# Reading a Lysine-Rich Surface: A Binder for a Taylorella Phage Protein

The surface covered by this binder is a mixed one. Two helices offer leucine, phenylalanine and tyrosine side chains, a short helical stretch presents a pair of asparagines, and the strands and loops between them add serines, a histidine and many lysines. A good partner must therefore supply both nonpolar surface and well-placed polar or acidic groups.

The target is a phage protein from Taylorella, possibly one domain of it. The binder is a 64-residue miniprotein. Every structure and every outcome here is computed, not measured, and may be mistaken.

Target sequence: MKIYIINEEYIKKLTSVDTKVSLIKNIRPKIGVIFEFHKVQYFAPLSSKDLRNKKSNYTFHLISESENLGVVHINNMVPLKDLNMVSELDFDSVKNITYKDLLMKQARILKGENFTKTLIKKADSLYQSVTKETNLNHQNGFYKKLSNNFRNLEEYAFNTNTNPPHKNKYKPYLRG

Starting binder sequence: MKEKIELDSEEELFDFLKDKNAEILEAMKDGILSYLKIRTDDGIYEIFMQEDDDGVAIVLIKIE

Computed backbone of the complex, before any changes:
Amino acid sequence: MKIYIINEEYIKKLTSVDTKVSLIKNIRPKIGVIFEFHKVQYFAPLSSKDLRNKKSNYTFHLISESENLGVVHINNMVPLKDLNMVSELDFDSVKNITYKDLLMKQARILKGENFTKTLIKKADSLYQSVTKETNLNHQNGFYKKLSNNFRNLEEYAFNTNTNPPHKNKYKPYLRG
Amino acid sequence: MKEKIELDSEEELFDFLKDKNAEILEAMKDGILSYLKIRTDDGIYEIFMQEDDDGVAIVLIKIE
């Protein structure tokens, strides 16, 4: 996976659909990774937070278990309408040398096929917990409350302007 | 619709609640995530918290 910057105007529109999109609002440039599952491209933010000692990791995925390389915040992932909503990070544009070194180390690990497979598996698991209405232990609904409403965000992203796809020879979702 | 308040620290949350006779109706925590439902003199709030690089991001939504 490559590292991307997400369009701030797109994030603002998603926040109007789901107020939890702003849970990581102490603003850095929105930097993250893109992966695909269920034919939907998702953007999930990166952080430098050291979470290696947390017992629960259902909502995030460590970049490294041995080094402090931060995490992917899966609960904050958003669907992409299309790849025009992101731009690839230019490492030469990063002025802070320590931060640039962190991003380069993260990028090396993110290229790993096993890392990507594990991340997608965790993202799918959280997605099912948030979107399934048959979750019987719903009284606490904790992961659902603290995650984006993925279904509502998908409805916005893929039904924006209510216009049908032009030629409609391809599903508007997941055209990668 | 619902009143939304964004705070950048637990200190700001405490200051928001300190004079409102807050009563915790529900509390949940898992790792970096916390949820509170609080009754106050001003109404009932849902409070969503996530640790981030700068500390904790906090969103309050007035539901009553």

In the starting model, binder Asp30, Leu33 and Tyr35 meet the target helix that carries Phe142, Tyr143, Lys145 and Leu146. Binder Phe48 packs against the end of that helix, and Glu46 forms a salt bridge with Lys145. Gln50 hydrogen-bonds to target Asn75 and Asn76, while Glu51 pairs with Lys54 and Asp53 hydrogen-bonds to Ser48. At the other edge, binder Glu6 and Asp8 pair with Lys25. Each step below alters the working design, and a change is carried forward only if the model prefers it.

## The helix around Phe142 and Lys145

The first step is M28Y, on the binder's second strand. The variant is less likely to bind, by the model, and Met28 stays. Met28 packs on target Phe142; the model does not place Tyr28 reliably, so its contacts are unknown. Tyrosine is bulkier and carries a hydroxyl, which may suit this nonpolar contact less well.

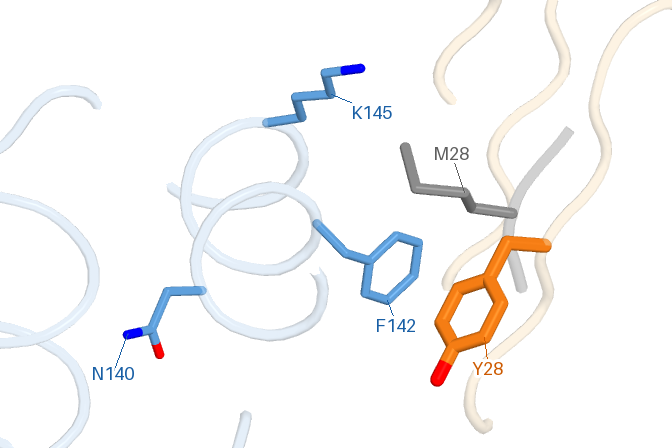
Close-up of M28Y, with the old side chain in gray, the new one in orange, and target Asn140, Phe142 and Lys145 in blue. Here and below, any dashes link polar atoms that lie close in one sampled model; only those that persist from model to model count as bonds in the text.

Next comes Y35D, on the third strand. The predicted effect is strongly negative, and Tyr35 is kept. Tyr35 lies against target Phe142 and Lys145. An aspartate could in principle attract the lysine, but it has no ring to cover either residue, which is the likelier reason for the loss. The variant's own pose is uncertain.

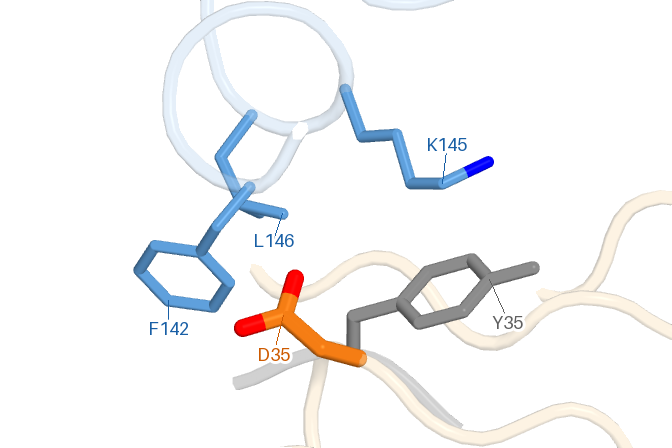
Y35D laid onto the earlier design's pose, near target Phe142, Lys145 and Leu146.

The following step joins three substitutions, D30W/L33I/E51F. Together they are less likely to bind, by the model, and none is adopted. Asp30 hydrogen-bonds to target Ser56 and Tyr143, Leu33 packs on Thr59, Phe142 and Leu146, and Glu51 pairs with Lys54. Phenylalanine cannot form that salt bridge, which may contribute, but the step cannot divide the blame, and the new contacts are not modelled dependably.

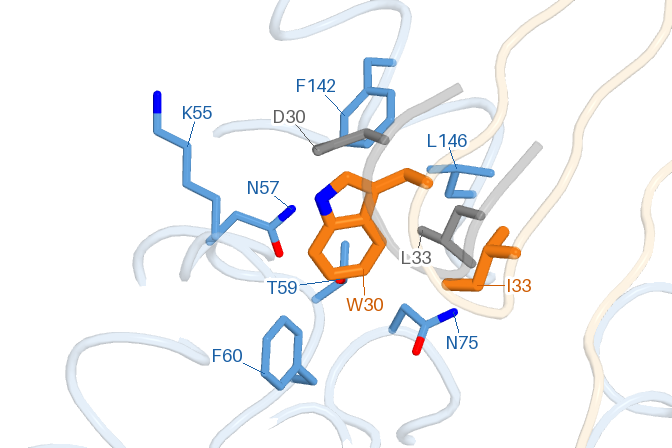
Close-up of D30W and L33I, with target Asn57, Thr59, Phe60, Asn75, Phe142 and Leu146 among the residues drawn.

L33I returns in new company: L33I/S34E/D54T. This combination is much less likely to bind, by the model, so the working design is unchanged. Ser34 only grazes target Phe142 and Leu146, and Asp54 rests on Asn26. A charged glutamate beside those two nonpolar side chains is a plausible problem, though the three changes are not separated and the variant has no trustworthy pose.

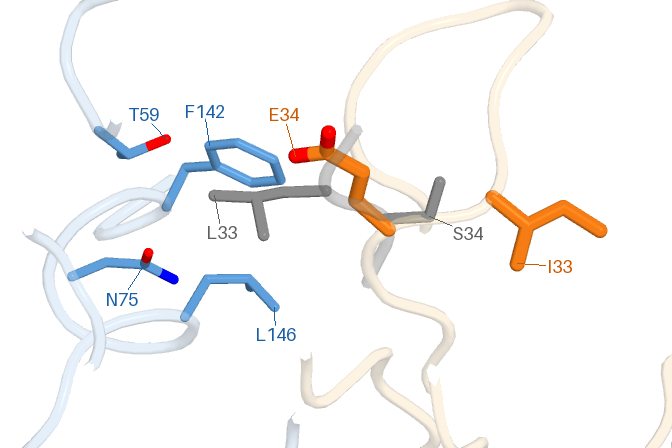
L33I and S34E laid onto the earlier design's pose, near target Thr59, Asn75, Phe142 and Leu146.

## Leu51, the asparagine pair and the lysines between

The next step is I32V/L33M/V56T. The predicted effect is about neutral, and the working design stands. Val32 still packs on target Leu51 and adds Lys49. Met33 keeps Leu146 and reaches Leu23, but gives up Thr59 and Phe142. Thr56 loses a marginal contact with Asn26. Elsewhere, Asp30 trades Tyr143 for Thr59, and Tyr35 moves off Phe142. These gains and losses may roughly cancel.

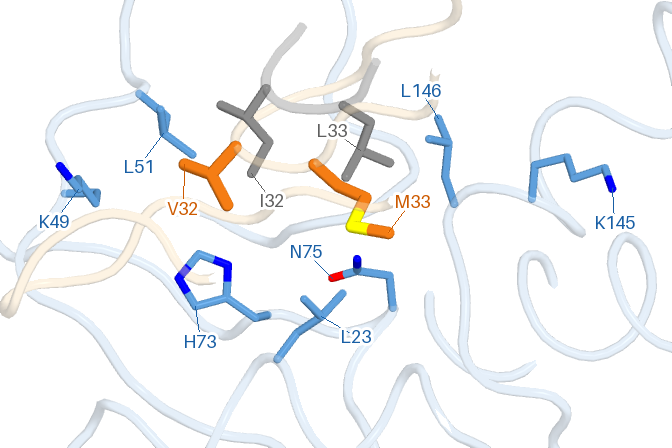
Close-up of I32V and L33M, with target Leu23, Lys49, Leu51, Asn75 and Leu146 among the residues drawn.

Q50M/E51M/A57L then changes two residues on strand four and one on strand five. The model puts it far behind the working design, which is retained. Gln50 hydrogen-bonds to target Asn75 and Asn76, Glu51 pairs with Lys54, and Ala57 packs on Leu23. Methionine can replace neither the side-chain hydrogen bonds nor the charge, a likely cost, although Leu57 could also be at fault. No reliable new contacts are available.

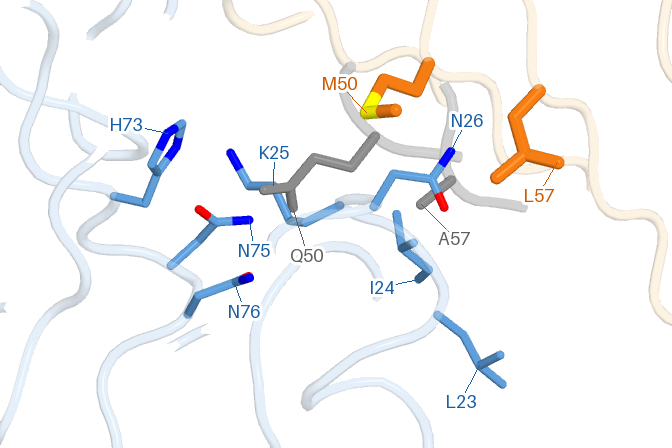
Close-up of Q50M and A57L, with target Leu23, Lys25, Asn26, Asn75 and Asn76 among the residues drawn.

I32T stands alone in the next step, in the loop before strand three. The variant is much less likely to bind, by the model, and Ile32 remains. Ile32 packs on target Leu51. Threonine is both smaller and more polar, so it probably offers that leucine a poorer partner; where it would settle is unclear.

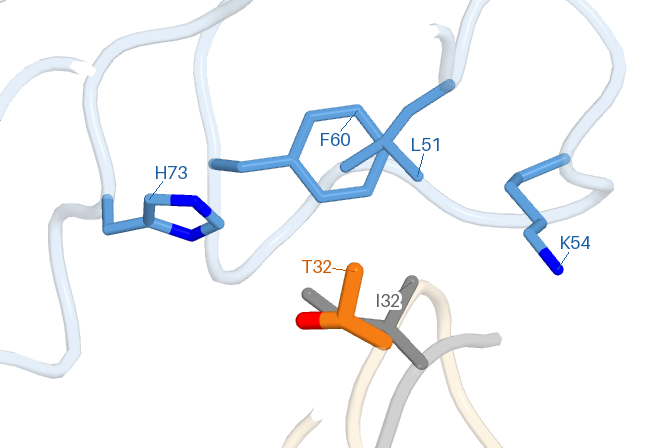
Close-up of I32T beside target Leu51, Lys54, Phe60 and His73.

F48Q is another single substitution, on strand four. Its predicted effect is strongly negative, and Phe48 stays. The phenylalanine packs on target Lys145 and Leu146. Glutamine is polar and lacks the ring, so it likely gives up much of that nonpolar cover. Its modelled position is too uncertain to show what replaces it.

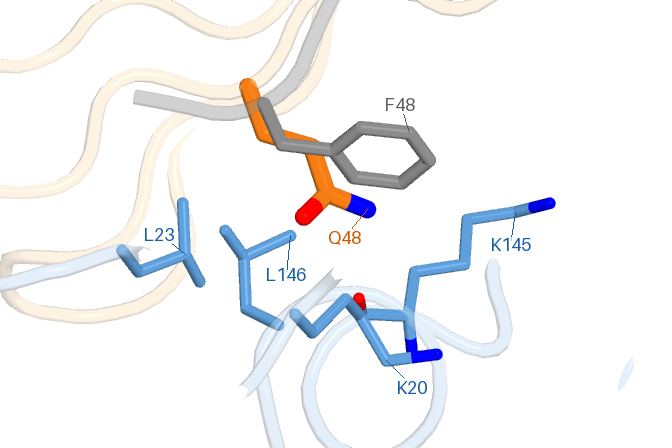
F48Q laid onto the earlier design's pose, near target Lys20, Leu23, Lys145 and Leu146.

I32T is now paired with a conservative change, I32T/E51D. The pair is less likely to bind, by the model, and is not carried forward. The Ile32 contact with target Leu51 is again at stake, along with the salt bridge from Glu51 to Lys54. Since I32T alone does badly, it may account for the loss; Asp51 keeps the charge on a shorter side chain, but its own effect is not isolated. The pose is unsettled here too.

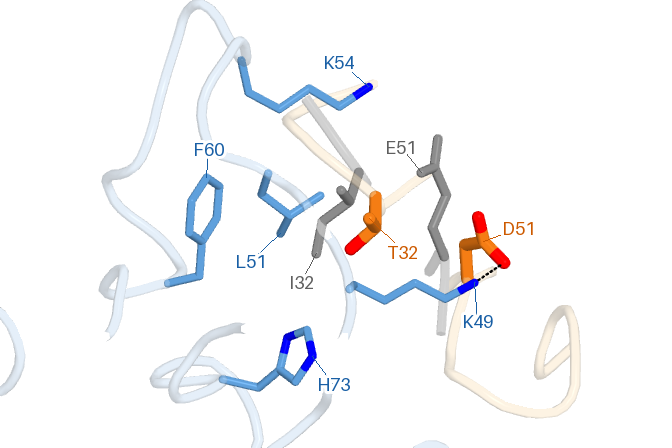
Close-up of I32T and E51D, with target Lys49, Leu51, Lys54, Phe60 and His73.

L33W/Q50L/D53Q touches three parts of the interface. It is much less likely to bind, by the model, and the working design holds. Leu33 packs on target Thr59, Phe142 and Leu146; Gln50 hydrogen-bonds to Asn75 and Asn76; Asp53 hydrogen-bonds to Ser48 and to the backbone of Ser48 and Lys49. Leu50 cannot make side-chain hydrogen bonds to the asparagines, one probable cost among three untested ones. The variant's contacts cannot be read with confidence.

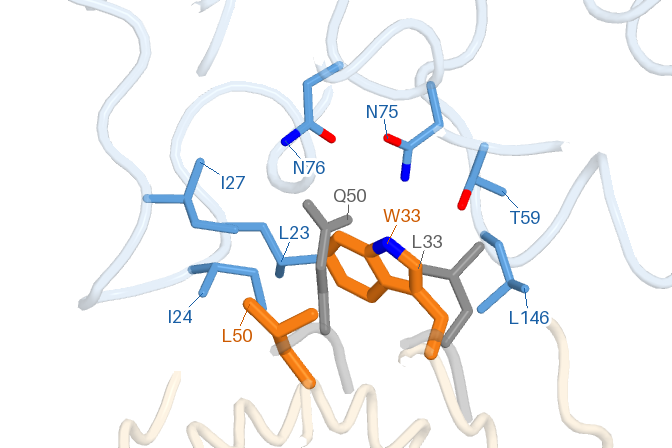
Close-up of L33W and Q50L, with target Leu23, Thr59, Asn75, Asn76 and Leu146 among the residues drawn.

## From Asn57 and Phe60 to the first strand

The next step is D30M/I32H. The pair is much more likely to bind, by the model, and both substitutions enter the working design. Asp30 had hydrogen bonds to target Ser56 and Tyr143; Met30 instead packs on Asn57, Gln139, Phe142 and Tyr143. His32 keeps Leu51 and adds Phe60. Tyr35 leaves Phe142 but hydrogen-bonds to Lys145, and Asp52 hydrogen-bonds to Asn26. The broader packing by both new side chains may explain the gain, without showing which matters more.

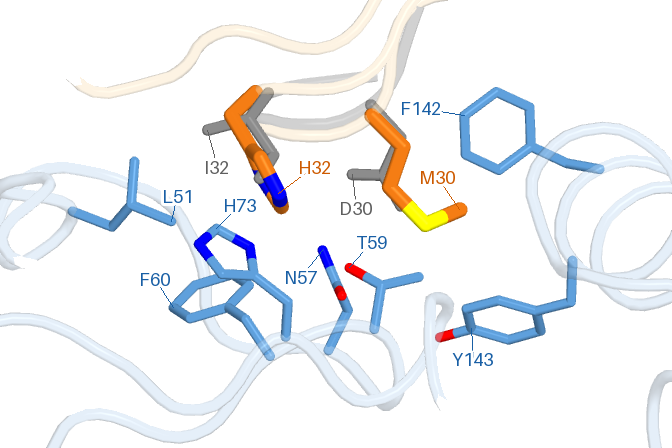
Close-up of D30M and I32H, with target Leu51, Asn57, Phe60, Phe142 and Tyr143 among the residues drawn.

K4Y/E6N/M28L changes two residues on strand one and one on strand two. The predicted effect is positive, and all three are carried forward. Tyr4 packs on target Thr19, as Lys4 did. Asn6 keeps the hydrogen bond to Ser22 but loses the salt bridge with Lys25. Leu28 retains Phe142 and adds Lys145. Met1 now packs on Ser16 and Asp53 on Ser47, while a Leu7 backbone hydrogen bond to Lys25 and Asp52's contacts with Asn26 disappear. The added packing may outweigh these losses, but no single substitution can be credited.

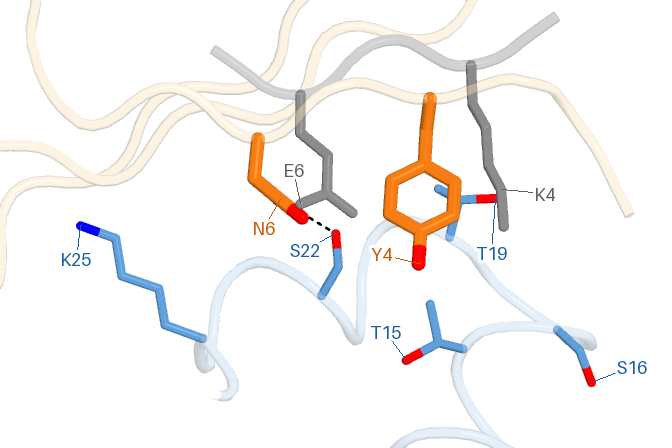
Close-up of K4Y and E6N, with target Thr15, Ser16, Thr19, Ser22 and Lys25.

## Lys145, the hairpin loop and the outer strands

Y35K revisits strand three. It is much less likely to bind, by the model, and Tyr35 is kept. In the working design, Tyr35 packs on target Lys145. A lysine there loses the ring and sets two positive charges near each other, a probable source of trouble, although the variant's pose is not dependable.

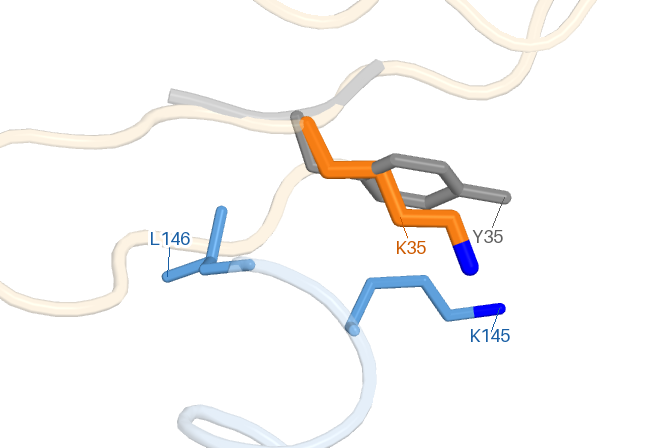
Y35K laid onto the earlier design's pose, near target Lys145 and Leu146.

The next combination is M30Y/F48E/G55A. Its predicted effect is strongly negative, and it is set aside. Met30 packs on target Asn57, Phe142 and Tyr143; Phe48 packs on Lys20 and Lys145; Gly55 has only slight contact with Lys49. Glutamate could attract the lysines, yet it cannot replace the phenylalanine's nonpolar surface, which may be the larger loss. The changes remain entangled, and their new contacts are unresolved.

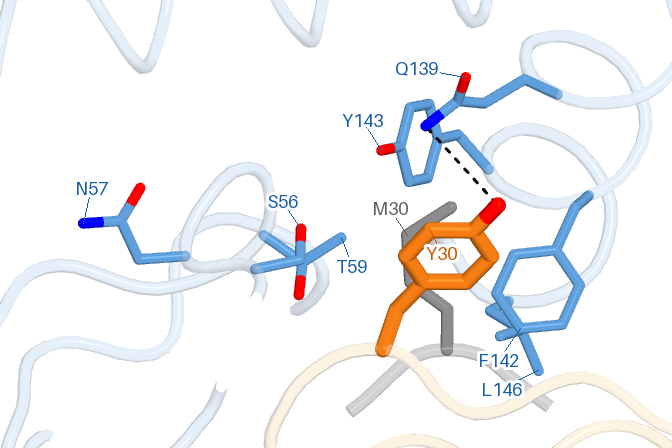
Close-up of M30Y, with target Asn57, Thr59, Gln139, Phe142 and Tyr143 among the residues drawn.

Y35E/Q50Y/D52K follows. The trio is much less likely to bind, by the model, and the working design is unaltered. Tyr35 packs on target Lys145, Gln50 hydrogen-bonds to Asn75 and Asn76, and Asp52 lies at the margin of Leu23, Lys25, Lys49 and His73. Lys52 would bring positive charge towards two lysines, a likely penalty, but its share is unknown and the model gives no firm placement.

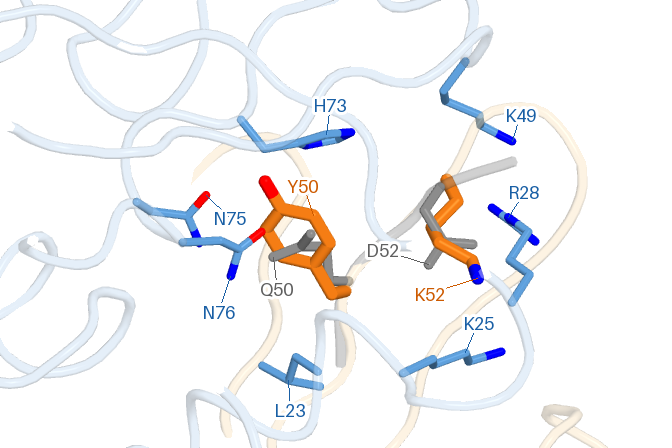
Q50Y and D52K laid onto the earlier design's pose, with target Lys25, Lys49, His73, Asn75 and Asn76 among the residues drawn.

I58W tests strand five by itself. The variant is much less likely to bind, by the model, and Ile58 stays. Both side chains make only slight contact with target Leu23. The recorded difference lies elsewhere: binder Glu46 loses its salt bridge with Lys145. That may contribute, but the contacts do not fully explain so large a drop.

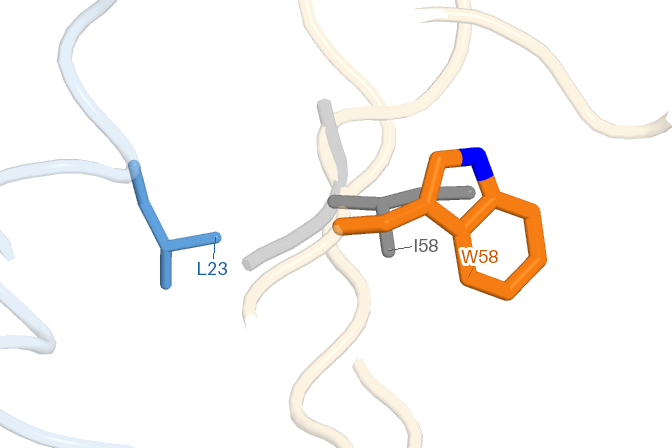
Close-up of I58W beside target Leu23.

M49Y is on strand four, between two residues that face the target. It is more likely to bind, by the model, and Tyr49 joins the working design. Neither Met49 nor Tyr49 makes a lasting contact with the target, so the contacts leave this gain unexplained.

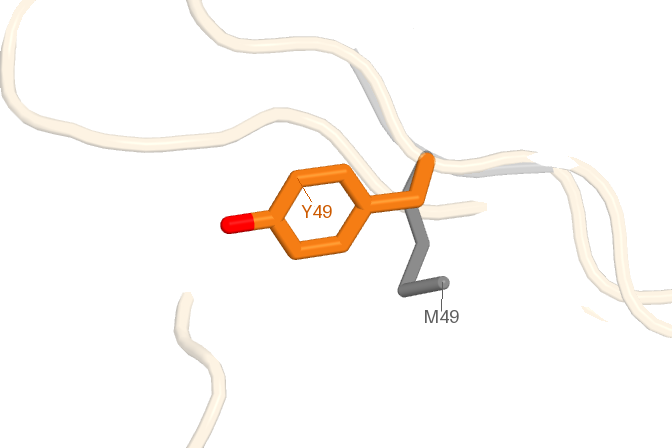
Close-up of M49Y, where no target residue is close enough to be drawn.

The working design is now the overall best, and the model considers it much more likely to bind than the starting binder. It carries K4Y, E6N, M28L, D30M, I32H and M49Y.

Final binder sequence: MKEYINLDSEEELFDFLKDKNAEILEALKMGHLSYLKIRTDDGIYEIFYQEDDDGVAIVLIKIE

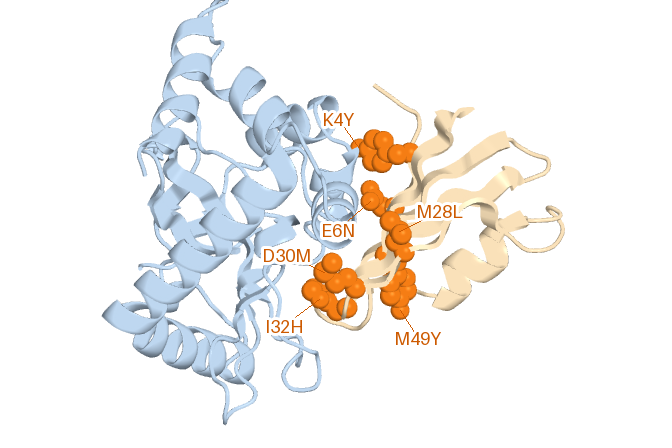
The whole final complex, with the target in pale blue, the binder in pale orange and the side chains that differ from the start as orange spheres.

## What this target wants from a binder

The predictions favor nonpolar or aromatic cover over the Phe142–Leu146 helix. Tyr35 is the clearest case: aspartate and lysine each fail there alone, so a charge of either sign seems a poor substitute for the ring. Phe48 is similar, with glutamine failing alone and glutamate failing in a combination. Leucine at 28 and methionine at 30 belong to favored combinations, while tyrosine at 28 is disfavored by itself.

Position 32 needs a side chain that covers target Leu51. Histidine, which also reaches Phe60, appears in a favored pair; valine is tolerated in a neutral combination, and threonine is best avoided. At 33, leucine remains the safest choice, though its replacements were only tried in company.

The polar contacts deserve equal care. The predictions favor keeping Gln50 for Asn75 and Asn76, and acidic residues at 46, 51, 52 and 53 near the lysines, Ser48 and His73. Evidence for 50 to 53 comes only from combinations, so it is suggestive. Tyr4 and Asn6 suit the Thr19 and Ser22 edge as part of a favored set.

Finally, residues with little target contact still matter: tryptophan at 58 is strongly disfavored, and tyrosine at 49 is favored, for reasons the interface alone does not reveal.